Client: The target is a DUF732 domain-containing protein from Mycobacteriaceae: MKYLVGIMLSLAAGAVASATPAAASEDEFVREMQTRYAFLTDGQLRAEGAKICSVLGGGTPASDAVGMVREDLGVSISAAGEIVSAAVVQLGC

The starting antibody Fv, with heavy (HC) and light (LC) chains each numbered sequentially, is: VH: EVQLVQSGAEVKKPGASVKVSCKASGYTFTNHLMHWVRQAPGQGLEWIGGINPKYGKAVYRRKFQGRVTMTADTSTSTVYMELSSLRSEDTAVYYCARESKHDGLEVWGQGTLVTVSS VL: DVQVTQSPSSLSASVGDRVTITCRSSQSVYSPYTGYLLSWYLHKPGKAPQLLIYEASNRESGVPDRFSGSGSGTDFTLTISSLQPEDFATYYCMQVDGNILTFGQGTKVEIK

The predicted pose of the binder on its target:
Amino acid sequence: MKYLVGIMLSLAAGAVASATPAAASEDEFVREMQTRYAFLTDGQLRAEGAKICSVLGGGTPASDAVGMVREDLGVSISAAGEIVSAAVVQLGC
Amino acid sequence: EVQLVQSGAEVKKPGASVKVSCKASGYTFTNHLMHWVRQAPGQGLEWIGGINPKYGKAVYRRKFQGRVTMTADTSTSTVYMELSSLRSEDTAVYYCARESKHDGLEVWGQGTLVTVSS
Amino acid sequence: DVQVTQSPSSLSASVGDRVTITCRSSQSVYSPYTGYLLSWYLHKPGKAPQLLIYEASNRESGVPDRFSGSGSGTDFTLTISSLQPEDFATYYCMQVDGNILTFGQGTKVEIK
């Protein structure tokens, strides 16, 4: 399945670690990040969170994930860094 | 060269609306937030709001909520700010400013004077 | 809802003087990627504001080295080590907190 929750559940070790709680944790991630960065929509944050977990799980360094998020969402480096950090903590990637 | 070029001065009556444009060039328009800042005569700089031009989503200072609308046109690399129900205290120079990658307002437009008078 | 207060509101100084302006925010905003999200601006009548310092202490490209920023937590300082004639202006700090930008009220530096 290409659905973000399903991808996270089926991904390697990192995705397995965040599998079942990921849906509730995803809602928390989105709510928290949207409160801080109201320029972003629910859908943007859900998609980006899944993408962060996918690339980190594939061995991408965190600094490259920050650059990806900055480009994808059009946000500052500090905002992108916070979003990546929140994804790691709250989505378990 | 990164540039922000704003529309010309406006004179408005109380109760009217004004729409100021800010045309960006020299960078990837959707990669940076765009902000609007004003300065009324004898006053300091005041942030009005900002917009993410990639998705057209804006956030406004609470004081302006309900009177301001910011939009972005990616085909022309232009951001607009519309302020409605104008009052004399809205007389100010209005600036667009692009957020840097490091959260500072690195690039500024030349300013647009909006005068609200009877 | 960060509040930002500058001190002093104005000052008089002579060319060559060392000038210090302080900025206090009601809460600390720190990024582990970029540091404190506070910046300093110079503004002259008839001109657009100019970024001087970003992330509390980094000089923007093209800004003379007589300008420096320092501070941490909620307390920040802009220092002009030797005031020049072109430095008579109003100075603003600005705090970023997520999607909200908050300017200090400004400090007018006038010729004595």
């Amino acid at each position: 399945m290409k659905y973000l929750v399903g991808i996270m559940l089926s991904l390697a070790a990192g995705a397995v670690a965040s599998a079942t709680p990921a849906a509730a944790s995803e809602d928390e991630f989105v709510r928290e990040m949207q409160t801080r960065y109201a320029f972003l929509t629910d859908g943007q944050l859900r998609a980006e969170g899944a993408k962060i977990c996918s690339v980190l799980g594939g061995g991408t360094p965190a600094s490259d994930a920050v650059g990806m998020v900055r480009e994808d969402l059009g946000v500052s480096i500090s905002a992108a860094g916070e979003i990546v950090s929140a994804a790691v903590v709250q989505l378990g990637c | 060269e990164v540039q922000l070029v704003q529309s010309g001065a406006e004179v408005k009556k109380p109760g009217a609306s004004v729409k100021v444009s800010c045309k960006a060039s020299g960078y990837t328009f959707t990669n940076h937030l765009m902000h609007w800042v004003r300065q009324a005569p004898g006053q300091g700089l005041e942030w009005i709001g900002g917009i993410n031009p990639k998705y057209g989503k804006a956030v406004y200072r609470r004081k302006f909520q309900g009177r301001v609308t910011m939009t972005a046109d990616t085909s022309t690399s232009t951001v607009y700010m519309e302020l409605s129900s104008l009052r004399s205290e809205d007389t100010a120079v209005y600036y667009c400013a692009r957020e840097s990658k490091h959260d500072g307002l690195e690039v500024w437009g030349q300013g647009t004077l909006v005068t609200v008078s009877s | 809802d960060v509040q930002v207060t500058q001190s002093p509101s104005s000052l008089s100084a002579s060319v060559g003087d060392r000038v210090t302006i302080t900025c206090r925010s009601s809460q600390s905003v720190y990024s582990p990627y970029t540091g404190y999200l506070l910046s300093w601006y110079l503004h002259k009548p008839g001109k657009a504001p100019q970024l001087l310092i970003y992330e509390a202490s980094n000089r923007e490209s093209g800004v003379p080295d007589r300008f420096s920023g320092s501070g941490s937590g909620t307390d920040f300082t802009l220092t002009i080590s030797s005031l020049q004639p072109e430095d008579f202006a109003t100075y603003y700090c600005m705090q970023v907190d997520g999607n909200i930008l908050t300017f200090g009220q400004g400090t007018k530096v006038e010729i004595k």

Consultant: All structures and binding effects here are computed predictions, not measurements.

Client: The first round is LC Y33W. The tyrosine rests against target V66 and G81 and hydrogen-bonds to S85. Which way, if any, would binding move?

Consultant: Sharply upward, by prediction, so the mutation is carried forward. Tryptophan keeps target V66 and G81, adds A62 and hydrogen-bonds to the G81 backbone. Its larger ring probably covers this helical patch of small residues more fully.

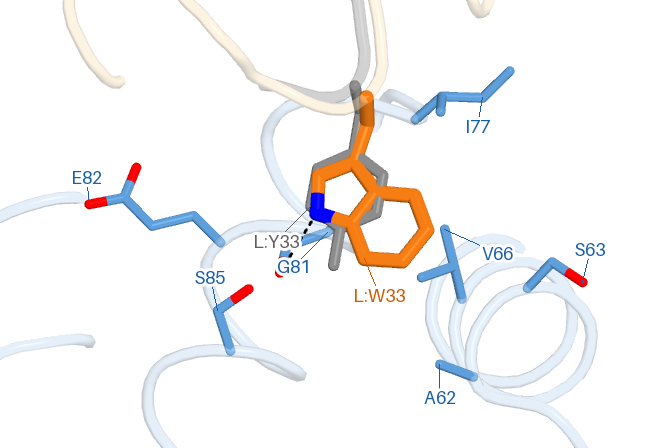
LC Y33W, with the old side chain gray, the new one orange, and target residues including A62, V66 and G81 blue. Dashes in these pictures mark polar contacts in a single prediction; the discussion ignores those that don't recur across predictions.

Client: Evaluate LC L37H, where leucine lies against target S78: better binder, worse, or equivalent?

Consultant: A far worse predicted binder. No reliable pose emerges, so it is only a guess that the polar ring fits poorly there.

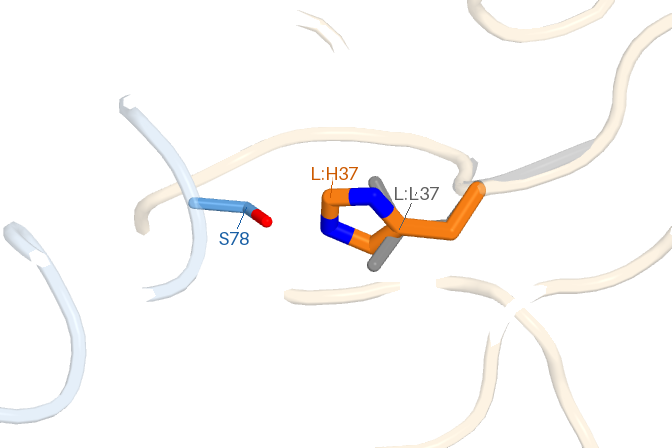
LC L37H overlaid on the earlier pose, beside target S78.

Client: HC N31 only grazes target R70, E71 and G74. Is HC N31S a downgrade from the best design so far?

Consultant: No, essentially a lateral move in the predictions, and it is not kept. Serine just brushes target G74, suggesting this position contributes little.

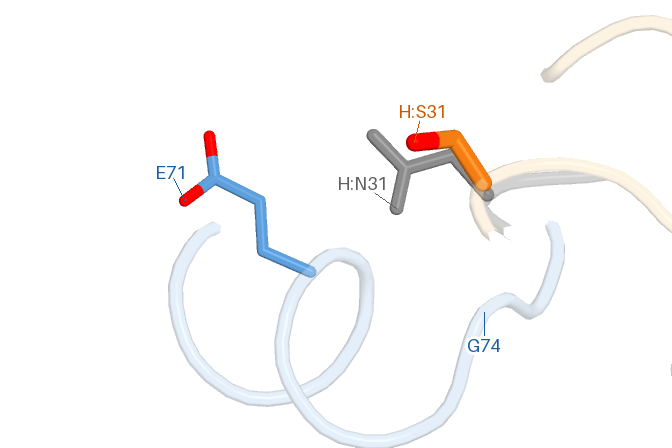
HC N31S near target E71 and G74.

Client: Next is HC N52L/Y55I. N52 contacts target F39 and hydrogen-bonds to the L73 backbone; Y55 contacts target L40, Q44 and L73 and bonds to the D72 backbone. Tighter, looser, or the same?

Consultant: Much looser, as modelled. Leucine meets target F39 and G74, isoleucine retains only Q44, and both hydrogen bonds vanish. This round alone cannot divide the blame.

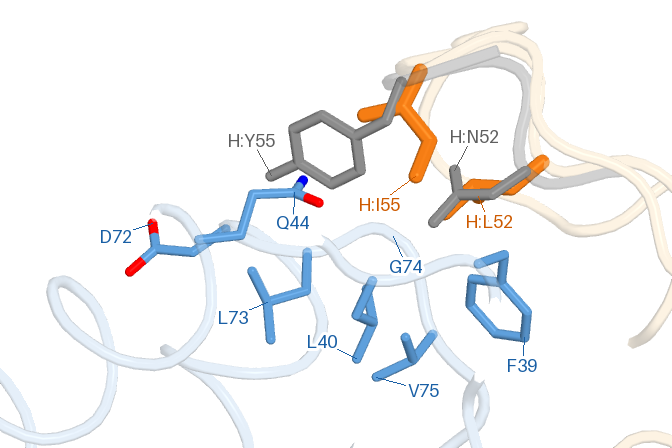
HC N52L/Y55I with target F39, L40, Q44, D72, L73 and G74.

Client: HC V59 sits against target A38 and F39. Is HC V59I tolerated without loss of affinity?

Consultant: No, predicted affinity falls. Isoleucine touches the same two residues, so the contacts do not explain the loss.

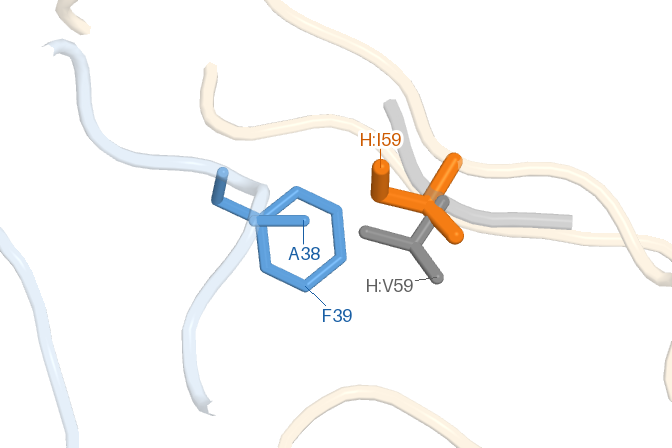
HC V59I beside target A38 and F39.

Client: Which way would HC N52L alone move binding, given the asparagine's contact with target F39 and bond to L73?

Consultant: Downward, in the predictions. Leucine keeps target F39 but cannot make the backbone bond, a likely cause, and HC K54 loses contacts with target E71 and D72. The double mutation fares worse, suggesting HC Y55I does additional harm.

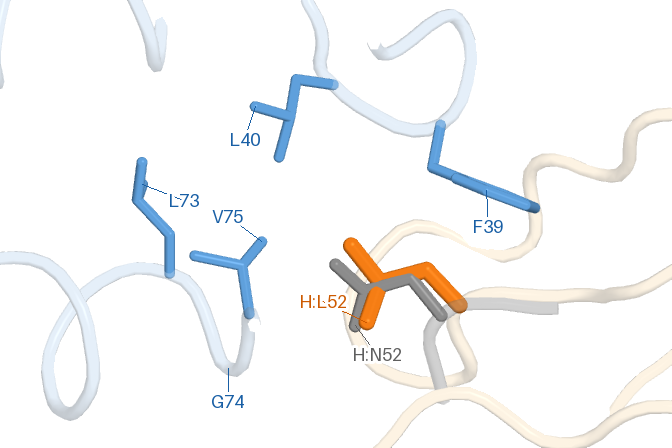
HC N52L with target F39, L73 and G74.

Client: HC D103 hydrogen-bonds to target S76 and S78. Is HC D103S better, worse, or equivalent?

Consultant: Far worse for computed binding. Serine scarcely reaches either partner, and is probably too short to replace a carboxylate bridging both.

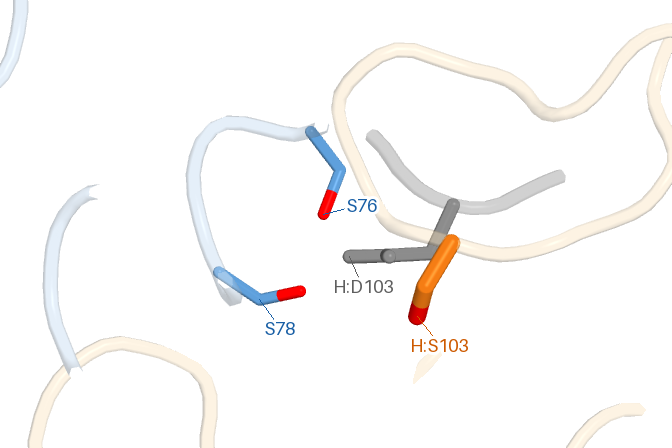
HC D103S beside target S76 and S78.

Client: HC K54 hydrogen-bonds to the backbones of target E71 and D72 in the best design so far, but this round's pair lies elsewhere: HC L33M/LC D97H. The leucine contacts target F39, and the aspartate forms a salt bridge with target R36. Should the pair count as a downgrade?

Consultant: Yes, a large predicted downgrade, with no dependable pose. Removing the negative charge facing target R36 plausibly hurts, but neither mutation is isolated.

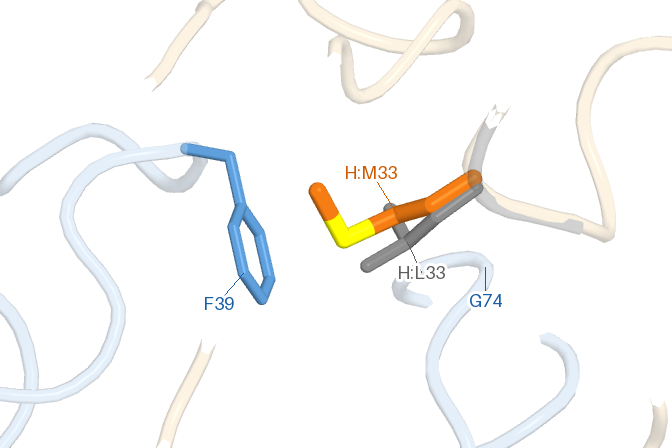
HC L33M overlaid on the earlier pose, with target F39 and G74.

Client: What about HC K54N? Besides those two backbone bonds, the lysine leans on target D72. Tighter, looser, or the same?

Consultant: About the same predicted binding, so lysine stays. Asparagine only skims target Q44 and D72. HC Y55 loses some contacts, while HC N52 switches its backbone bond from target L73 to F39. The lysine's bonds appear dispensable.

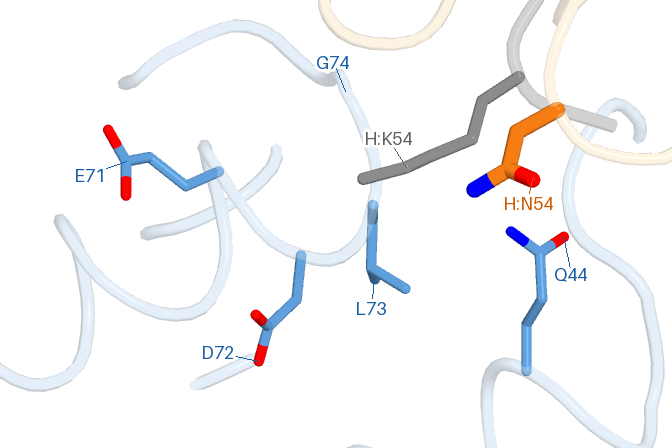
HC K54N near target Q44, E71, D72 and L73.

Client: Is HC Y55D tolerated? It replaces the tyrosine that lies against target L40, Q44 and L73 and bonds to D72.

Consultant: No, expected affinity drops steeply. Aspartate makes only glancing contact with target F39, L40, T41 and Q44. A short, charged side chain likely suits this largely nonpolar patch poorly.

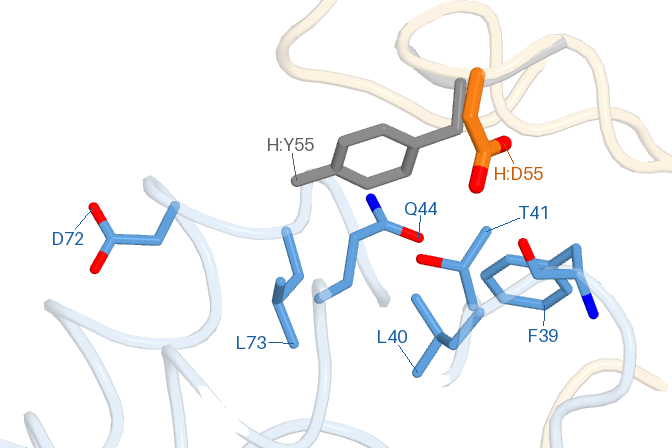
HC Y55D with target F39, L40, T41, Q44 and L73.

Client: Take HC V59L/LC W33P. The valine touches target A38 and F39; the tryptophan covers target A62, V66 and G81. Where would binding go?

Consultant: Far downward, by prediction, and no trustworthy pose results. Proline removes the large ring and may distort the loop, though the leucine could also contribute.

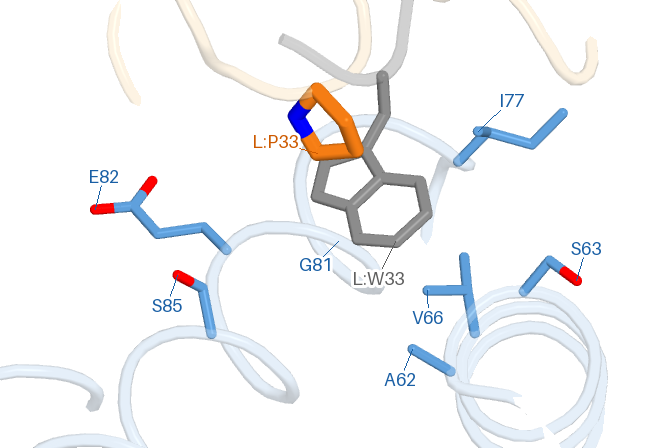
LC W33P with target A62, V66, G81 and S85.

Client: Evaluate LC D97E, at the salt bridge to target R36: better, worse, or equivalent?

Consultant: A much worse binder, as modelled. Glutamate holds no stable target contact, and HC K101 ends up near target R70, another positive charge. Since the mutation preserves charge, the bridge seems to depend on side-chain length.

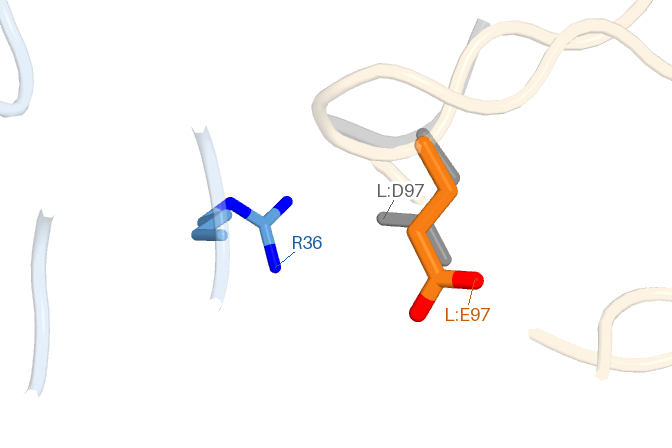
LC D97E beside target R36.

Client: HC E99 has no consistent contact with the target. Would HC E99Q be a downgrade?

Consultant: No, a predicted upgrade, and it joins LC Y33W in the best design so far. Glutamine lightly brushes target S76, and HC K57 gains a bond to the target L40 backbone. Removing a charge near the interface may help, but these contacts offer no clear explanation.

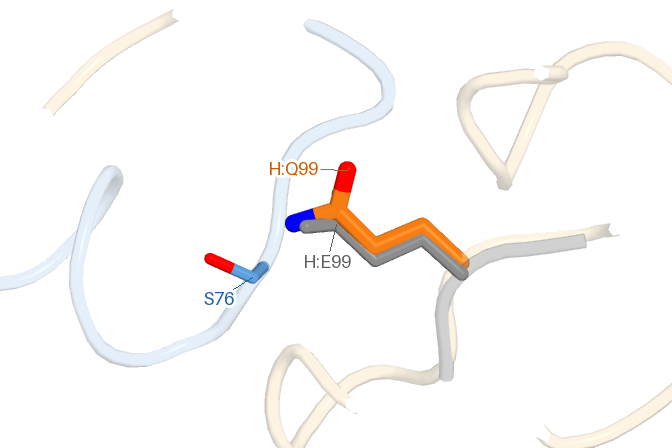
HC E99Q near target S76.

Client: Give a verdict on HC D103Q, replacing the aspartate bonded to target S76 and S78: tighter, looser, or the same?

Consultant: Far looser in the predictions, without a credible pose. As serine also fares badly, this site probably needs aspartate's particular charge and reach.

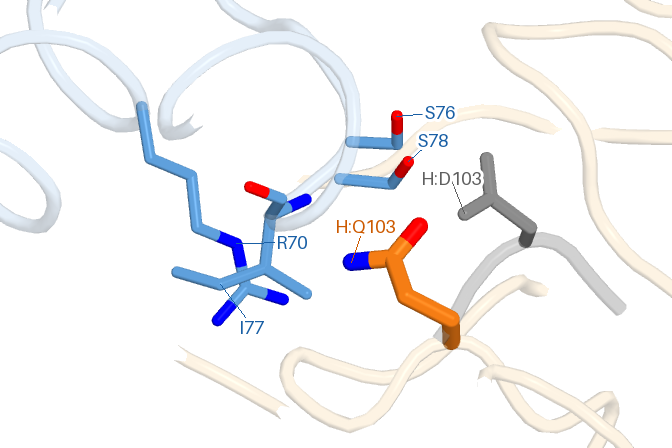
HC D103Q with target R70, S76, I77 and S78.

Client: Consider HC Y55F/LC N99A. The tyrosine contacts target L40, Q44 and L73 and bonds to D72; the asparagine touches target F39 and bonds backbone to backbone with R36. Is the pair tolerated?

Consultant: Yes, and predicted affinity even improves, so both are kept. Phenylalanine retains the packing without the bond to target D72, and alanine preserves both of the asparagine's contacts. The hydroxyl and side-chain amide seem unnecessary, but the contacts do not explain the gain, and neither mutation can take sole credit.

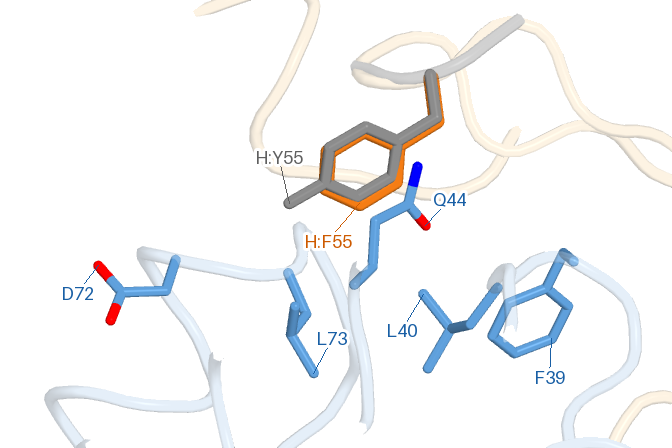
HC Y55F with target L40, Q44, D72 and L73.

Client: Which design is best overall?

Consultant: The one carrying HC Y55F/E99Q and LC Y33W/N99A, predicted to bind far better than the start, with a confidently modelled interface: VH: EVQLVQSGAEVKKPGASVKVSCKASGYTFTNHLMHWVRQAPGQGLEWIGGINPKFGKAVYRRKFQGRVTMTADTSTSTVYMELSSLRSEDTAVYYCARQSKHDGLEVWGQGTLVTVSS VL: DVQVTQSPSSLSASVGDRVTITCRSSQSVYSPWTGYLLSWYLHKPGKAPQLLIYEASNRESGVPDRFSGSGSGTDFTLTISSLQPEDFATYYCMQVDGAILTFGQGTKVEIK

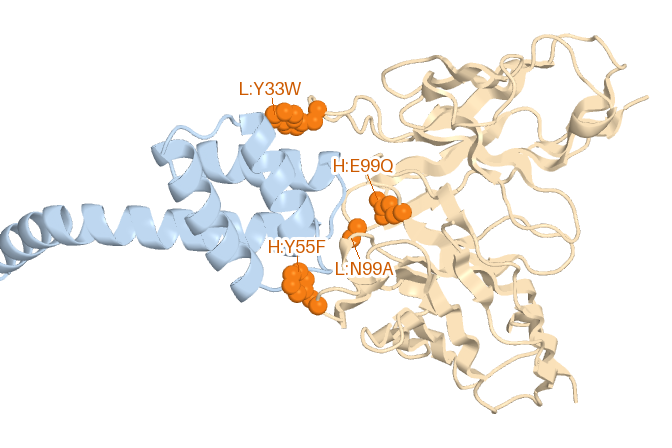
The final complex, with the target pale blue, the binder pale orange, and side chains differing from the start as orange spheres.

Client: What does this target want from a binder?

Consultant: The predictions favor two aromatic anchors: tryptophan at LC 33 over target A62, V66 and G81, and phenylalanine at HC 55 against target L40, Q44 and L73. They also favor precisely sized polar partners: HC D103 for target S76 and S78, LC D97 for target R36, and HC N52 for the target L73 backbone. Around target F39, the preferred design places the nonpolar HC L33, HC V59 and LC A99. Neutral glutamine is preferred to glutamate at HC 99, while HC 31 accepts serine and HC 54 asparagine.

They argue against losing either ring, replacing either aspartate (even with glutamate at LC 97), enlarging HC V59, or putting leucine at HC 52 or histidine at LC 37.